# Swapping side chains on a minibinder for an Aspergillus mitochondrial sorting protein

The surface this binder covers has two parts: the exposed edge of a beta sheet, and an adjoining hydrophobic patch lined with aromatic side chains, many of them from helices. It belongs to a mitochondrial protein-sorting protein from Aspergillus, possibly just one domain of it.

Target sequence: MKVFSSACTFNYSWEEVSTANWRKYCPWNDKSTHVVGVDTLSRTVDSQTGILRTERLITCSQSAPQWISSLFGGDATSHVYEVSYVDPVSKKVTMSSSNLTWSNLLNVRETVIYKPSIHNPSSITDFSQEAKITALCGGWQKIKNKVEEASVERFSQNAIRGREGFEAVLEMSRRVFSEQRELNKEKLQI

Starting minibinder, 65 residues: MLELKKLEIYKEGKFQNFIFYLTDEDDGKTIDLRVEVEIEIDEEDEEDIDLMALFFYEIVKLFIR

The two are predicted to dock like this:
């Protein structure tokens, strides 16, 4: 086993990045991190490129919101699998993760990329994130009643704030759908 | 603070797709987020697309951030 000196220096960066990423993978509480375990499953350095690859199992202990518990079943512990790459030449960090908890109902895959800003690399980091969520619940009809029940309860508890966000999503959805419908009348859609 | 900038809704085969474009501003930093959600639907499910969008928006807010 070999450890690069850059890998040791990067451990401080990994702690900062890991802390931020752990908060993203612990969705129930954005004001505190309830990570109870981080297990490094592998860590290898490509001798040709110097790229550091790390696999982690991240364990979070959080109480799920009631409406989530009613849909997916409650679990005080969640697990996330993460693979990360640190490229010392491009100074690019790529992190890919997927949920292991609830994976039979929702598959959540997230990719995070960050690198120093080209304009102010010492002070600003360019950060991009994308995620894909695939619902594996066996169809919308199987969860519709629970979703409707959860929406009514959530709406009743936060009527003013929730309603404004709710109407904004509907407004945007209808506008985009109308534009797509007009295009589809002229050509086959993609 | 997480803000929805754009929502794209389209169907591809039997999959209903939603693409949420979000901006998160925290402590003077701005992060652009793109979240794609897909779910297999039947023909009768098309009347529920707005409810789906709202449900998945709540899911996105919980899982992303």
């Amino acid at each position: 086993m070999k450890v690069f000196s850059s890998a040791c220096t990067f451990n401080y960066s990994w702690e900062e990045v890991s802390t931020a990423n752990w908060r993203k993978y612990c969705p129930w509480n954005d004001k505190s991190t309830h990570v109870v375990g981080v297990d490094t499953l592998s860590r290898t350095v490509d001798s040709q490129t110097g790229i550091l690859r790390t696999e982690r199992l991240i364990t979070c202990s959080q109480s799920a919101p009631q409406w989530i518990s009613s849909l997916f079943g409650g679990d005080a512990t969640s697990h996330v699998y993460e693979v990360s790459y640190v490229d010392p030449v491009s100074k690019k960090v790529t992190m890919s993760s997927s949920n292991l908890t609830w994976s039979n109902l929702l598959n959540v895959r997230e990719t995070v990329i960050y690198k120093p800003s080209i304009h102010n690399p010492s002070s600003i980091t360019d950060f991009s994130q994308e995620a894909k969520i695939t619902a594996l619940c066996g169809g919308w009809q199987k969860i519709k009643n629970k979703v409707e029940e959860a929406s009514v309860e959530r709406f009743s508890q936060n009527a003013i704030r929730g309603r404004e966000g709710f109407e904004a999503v509907l407004e945007m959805s209808r506008r985009v759908f109308s534009e797509q419908r007009e295009l589809n009348k002229e050509k086959l859609q993609i | 603070m997480l803000e929805l900038k754009k929502l794209e809704i389209y169907k591809e085969g039997k999959f209903q797709n939603f693409i949420f474009y979000l901006t998160d501003e925290d402590d003077g930093k701005t992060i652009d987020l793109r979240v794609e959600v897909e779910i297999e639907i039947d023909e009768e499910d098309e009347e529920d697309i707005d409810l789906m969008a709202l449900f998945f928006y709540e899911i996105v807010k919980l899982f992303i951030r």

The binder's third strand pairs with the sheet edge from target Ala131 to Ala135, while its helix lies against target Trp67 and Trp140. Every structure and binding outcome here is a computed estimate, not a measurement.

Each variant is compared with the reference, meaning the best design so far. Swaps carry forward only when their variant becomes the reference.

## I39V

Binder Ile39, on the third strand, rests against target Ala135 and Trp140. Does binding go down after I39V?

Prediction: Yes, it goes down. The variant has no reliable bound arrangement. Valine is only one carbon smaller, which suggests that this spot needs a close fit.

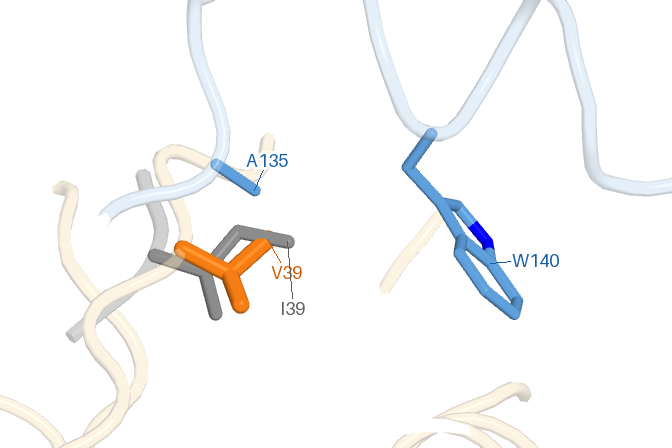
I39V beside target Ala135 and Trp140, with the old side chain gray, the new one orange and target residues blue. Here and below, any dashes link polar atoms that lie close in one sampled model; some don't hold up in repeat predictions, and the text doesn't count them.

## L33Y, E58T and K61L

On the third strand, binder Leu33 touches target Gln129. On the helix, binder Glu58 meets target Trp67 and forms a salt bridge with target Arg154, whose positive charge is also near binder Lys61. Do these swaps help, hurt or change nothing?

Prediction: They hurt. The binder shifts, with its Tyr33 against target Phe4 and Gln129, its Thr58 against target Ile68 and its Leu61 without a steady partner. Losing the salt bridge may outweigh any relief from repulsion, but the swaps cannot be judged separately.

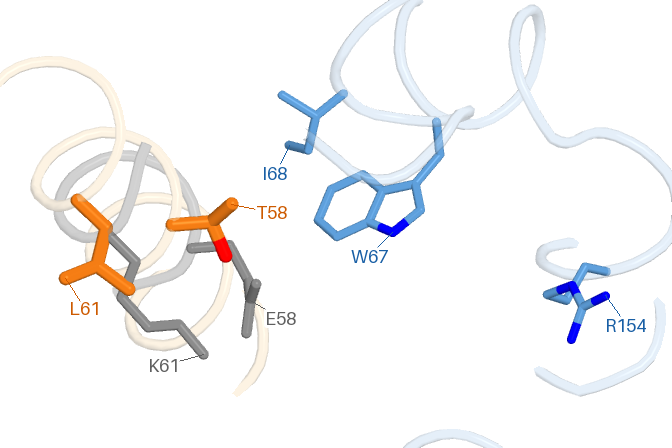
E58T and K61L with target Trp67, Ile68 and Arg154.

## D45F

Binder Asp45, early in the helix, lies against target Trp140 and hydrogen-bonds to target Gln141. Does D45F improve binding?

Prediction: No, it is a regression. The binder cannot be placed with confidence. Phenylalanine cannot make aspartate's side-chain hydrogen bond, and its ring may be too bulky here.

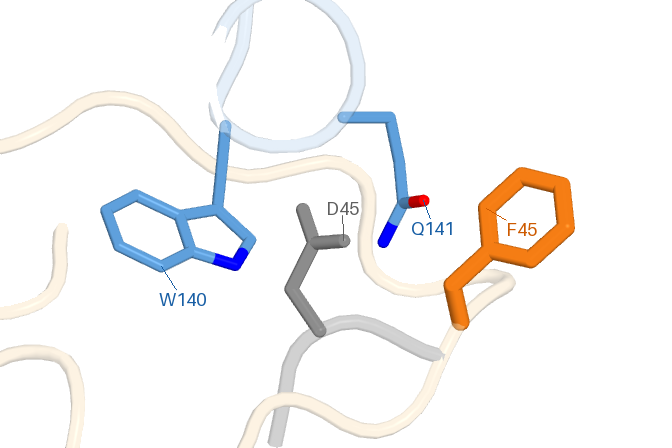
D45F overlaid on the reference pose, with target Trp140 and Gln141.

## F63I

At the helix's far end, binder Phe63 nestles among target Trp28, Trp102, Leu106 and Val108. What is the likely effect of F63I?

Prediction: Likely a loss in binding. No convincing complex emerges. Isoleucine is also hydrophobic, but its shorter, branched shape probably fills this pocket less well than a ring.

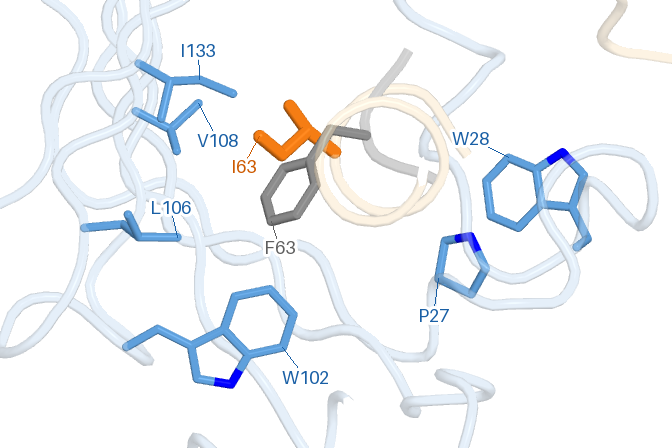
F63I among target Trp28, Trp102, Leu106 and Val108.

## E8Y, E38R and D48N

Binder Glu8, on the first strand, has no steady target partner. Binder Glu38 pairs with the sheet edge and forms a salt bridge with target Lys132, while binder Asp48, on the helix, engages target Trp140 and Lys144. Is this variant a worse binder than the reference?

Prediction: Yes, it binds worse. Its placement is uncertain. Removing two negative charges beside target lysines, and making one of them positive, is a plausible cause, though no swap is isolated.

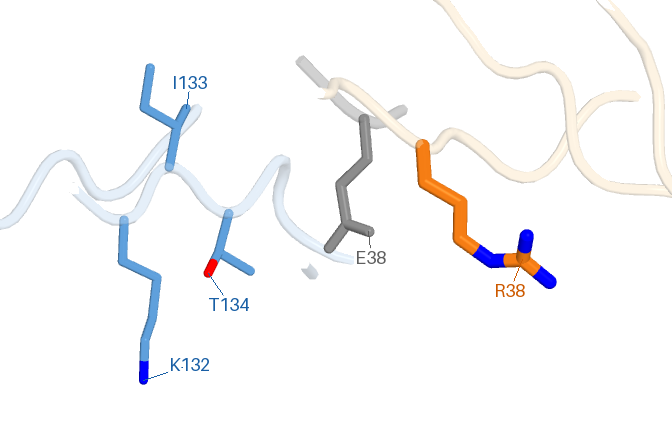
E38R with target Lys132, Ile133 and Thr134.

## I31D

Binder Ile31, on the third strand, leans on target Phe127. Does binding drop after I31D?

Prediction: Yes, it drops. The new aspartate finds no lasting contact, and the binder shifts. A charged group is probably a poor replacement for a hydrocarbon against this aromatic ring.

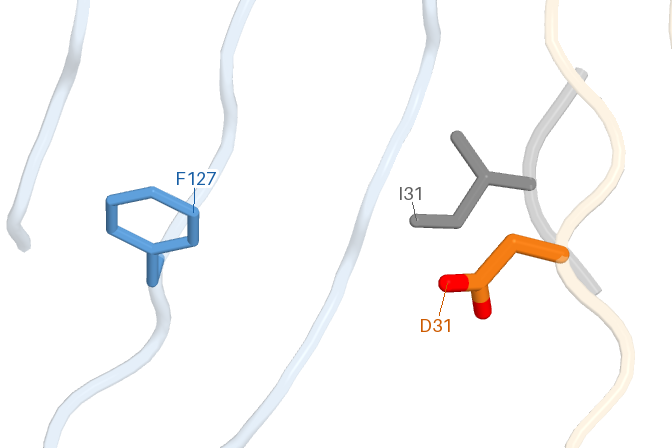
I31D beside target Phe127.

## Y57F

Binder Tyr57 sits on the helix without a steady target contact. Does Y57F help, hurt or make no difference?

Prediction: It helps greatly, and this variant becomes the reference. Binder Phe57 only grazes target Phe177, but the whole binder resettles. Its Leu7 now reaches target Phe177, its Leu33 meets target Phe127, and its Arg34 gains a backbone hydrogen bond to target Gln129, while some other contacts lapse.

Removing the hydroxyl may let the ring sit more comfortably in nonpolar surroundings and so permit the new seating. Its own slight contact does not explain so large a gain.

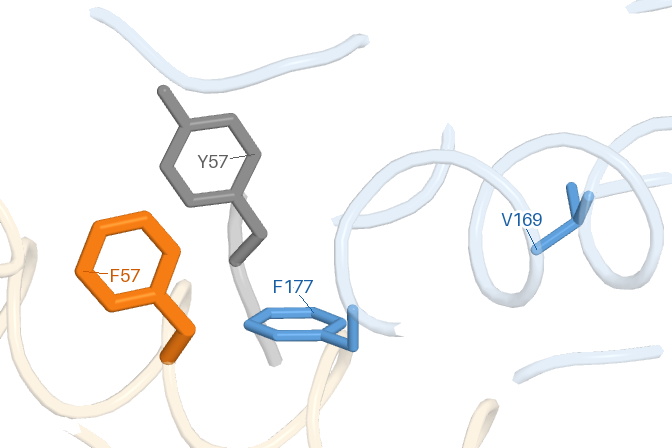
Y57F with target Val169 and Phe177.

## K29N, I39V and D50E

On the third strand, binder Lys29 touches target Phe10, and binder Ile39 touches target Ala135 and Trp140. On the helix, binder Asp50 meets target Ser173 and Arg174 and forms a salt bridge with target Arg181. Is this variant an improvement?

Prediction: No, it is a large regression. No dependable pose appears. I39V is a suspect because it also hurts the starting design alone, but the other swaps may contribute.

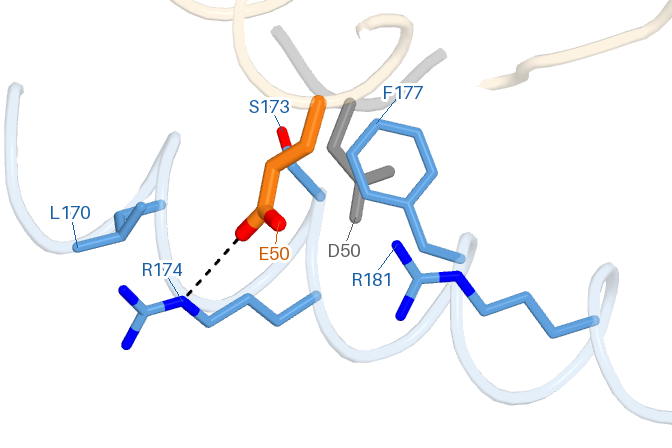
D50E with target Ser173, Arg174 and Arg181.

## D32Q, D48H and F55I

Binder Asp32, on the third strand, has a backbone hydrogen bond to target Ser6, and binder Asp48 engages target Trp140 and Lys144. Mid-helix, binder Phe55 sits in a cluster that includes target Trp67, Trp102, Trp140 and Ile143. What are these swaps likely to do?

Prediction: Likely a large loss in binding. The bound position is unresolved. Losing the central ring, the salt bridge to target Lys144, or both could account for it.

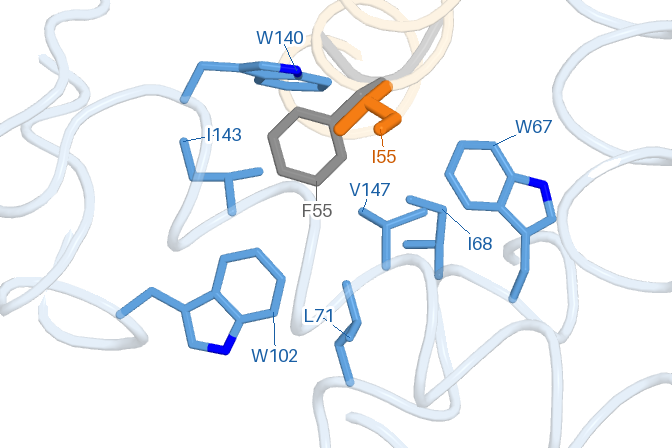
F55I overlaid on the reference pose, with target Trp67, Trp102, Trp140 and Ile143.

## R34Q, M52Q and F55K

Binder Arg34 makes backbone hydrogen bonds with target Gln129 and Ala131. On the helix, binder Met52 touches target Trp140, and binder Phe55 fills the hydrophobic cluster. Does this variant bind worse than the reference?

Prediction: Yes, far worse. There is no trustworthy complex to inspect. Burying lysine's charge among nonpolar groups is probably costly, although its share of the loss is unknown.

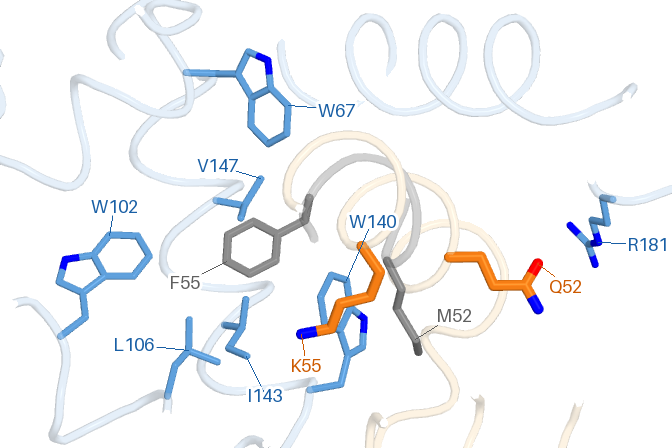
F55K and M52Q overlaid on the reference pose, with target Trp67, Trp102 and Trp140.

## L7R

Binder Leu7, on the first strand, contacts target Phe177 and has backbone hydrogen bonds to target Gln180 and Asn184. Does binding fall after L7R?

Prediction: Yes, it falls sharply. Arginine still touches target Phe177, but those hydrogen bonds disappear. So do the links from binder Leu33 to target Phe127 and from binder Arg34 to target Gln129, suggesting that the long, charged side chain disturbs the fit beyond its own neighborhood.

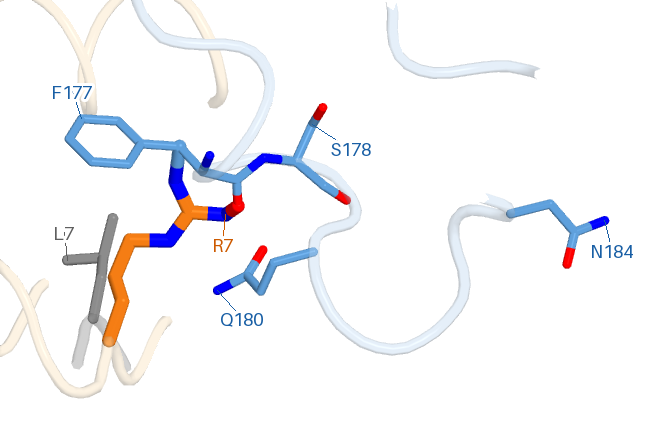
L7R with target Phe177, Gln180 and Asn184.

## D26E, E38Y and F55Q

Binder Asp26, on the second strand, brushes target Lys31. Binder Glu38 lies against target Lys132 and pairs with the backbone of target Ile133, while binder Phe55 occupies the hydrophobic cluster. Is this combination helpful, harmful or neutral?

Prediction: Very harmful. The binder finds no clear seat. Polar glutamine probably suits the cluster poorly, but every variant that replaces binder Phe55 carries other swaps, so the ring's importance remains an inference.

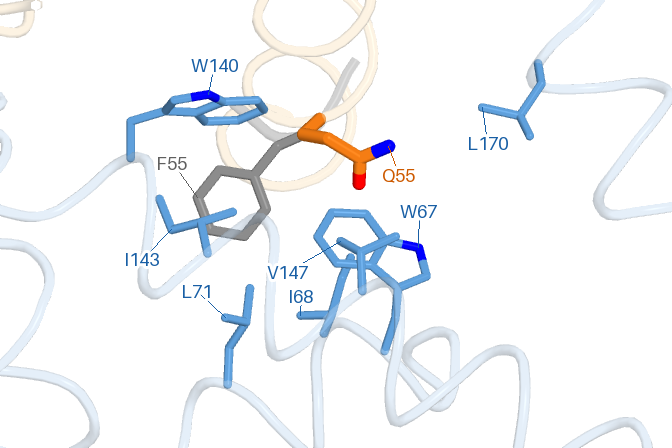
F55Q among target Trp67, Ile68, Trp140 and Ile143.

## V60S

Binder Val60, on the helix, makes only glancing contact with target Ile133. Does V60S represent an improvement?

Prediction: No, a regression. Serine keeps that light touch, but the binder moves, separating its Leu33 from target Phe127 and breaking the bond from its Arg34 to target Gln129. The local contact explains little; valine may help hold the binder's own shape.

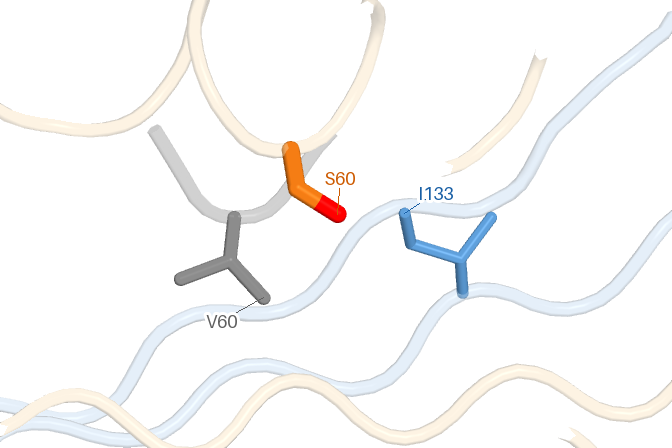
V60S beside target Ile133.

## I39Y

In the reference, binder Ile39 still sits against target Ala135 and Trp140. What effect should we expect from I39Y?

Prediction: Likely a large loss in binding. No credible pose is found. Since smaller valine and larger tyrosine both fare badly, this spot seems to select for isoleucine's size and shape.

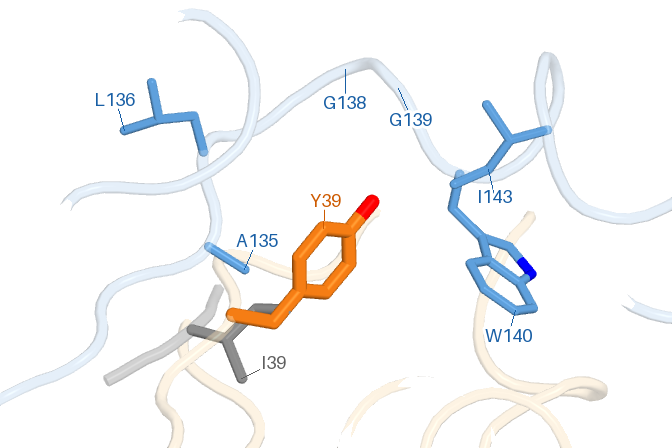
I39Y with target Ala135, Gly139 and Trp140.

## E38D

Binder Glu38 runs alongside target Lys132 and shares backbone hydrogen bonding with target Ile133. Is the binder worse after E38D?

Prediction: Yes, it binds far worse. Aspartate actually gains a salt bridge to target Lys132 and hydrogen bonds to target Thr134 and Ala135. However, the binder shifts and gives up the contacts with target Phe177, Phe127 and Gln129 that accompany Y57F. The shorter side chain may favor a local fit at the expense of the overall one.

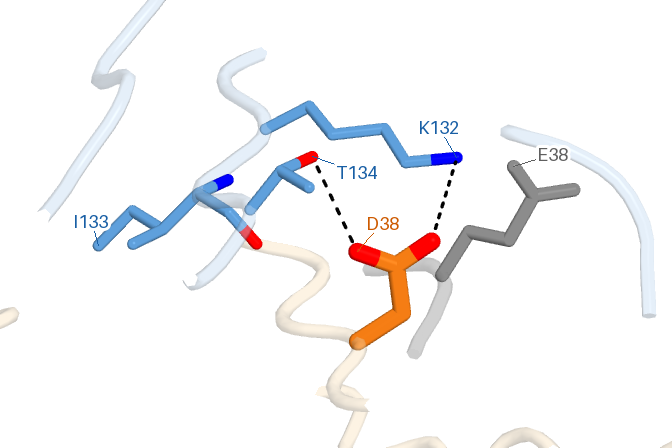
E38D with target Lys132, Ile133 and Thr134.

## E36D

Binder Glu36, on the third strand, pairs with the backbone of target Ala131 and Ile133 and touches target Lys132. Does binding decline after E36D?

Prediction: Yes, it declines steeply. Aspartate keeps those local contacts, yet the binder moves, and its Leu7, Leu33 and Arg34 again lose the contacts gained with Y57F. Aspartate's weak preference for beta strands could be a factor in both this swap and E38D.

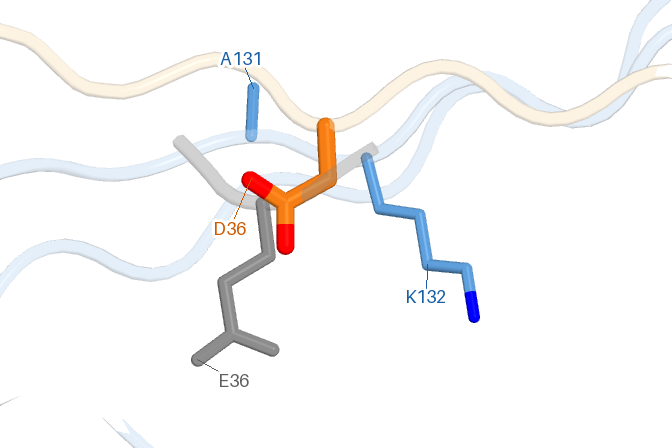
E36D with target Ala131 and Lys132.

## K29N, L54E and L62I

Binder Lys29 touches target Phe10. On the helix, binder Leu54 contacts target Trp67, Met172, Ser173 and Phe177, and binder Leu62 meets target Phe72. Do these swaps help, hurt or leave binding level?

Prediction: They help, and the variant becomes the reference. In a shifted pose, binder Asn29 skims target Phe10 and Tyr12, and binder Glu54 lies against target Trp67 and Phe166. Binder Ile62 contacts target Gln62 and Trp102, with a backbone hydrogen bond to the former. The helix may be better seated, but no single swap can take the credit.

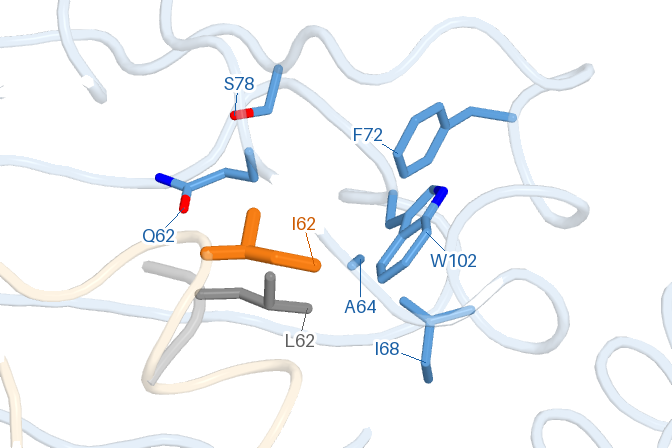
L62I with target Gln62, Phe72 and Trp102.

## The resulting design

The best design overall carries Y57F, K29N, L54E and L62I. It is predicted to bind far better than the start, with a confidently modelled interface.

Final sequence: MLELKKLEIYKEGKFQNFIFYLTDEDDGNTIDLRVEVEIEIDEEDEEDIDLMAEFFFEIVKIFIR

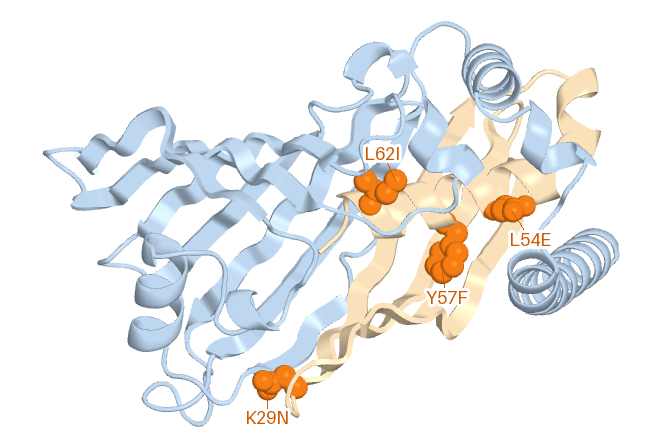
The whole final complex, with the target pale blue, the binder pale orange and side chains that differ from the start as orange spheres.

## What this target wants

The predictions favor a binder strand paired with the target's sheet edge around Ala131 and Ile133, with hydrophobic anchors at both ends. Binder Ile31 and Leu33 cover target Phe127, and binder Ile39 fits beside target Trp140. Between them, glutamate is preferred to aspartate at binder positions 36 and 38.

On the helix, the favored designs keep aromatic rings at binder positions 55 and 63 for the hydrophobic patch, and aspartates at 45 and 48 for target Trp140, Gln141 and Lys144. Phenylalanine in place of tyrosine at binder position 57 gives the clearest predicted gain, while binder Asn29, Glu54 and Ile62 are supported only as a set.

The predictions argue against resizing binder Ile39, putting charge at binder positions 7 or 31, or trading binder Val60 for a polar residue. They also favor preserving the overall seating, especially against target Phe127 and Gln129, over collecting extra bonds at any one position.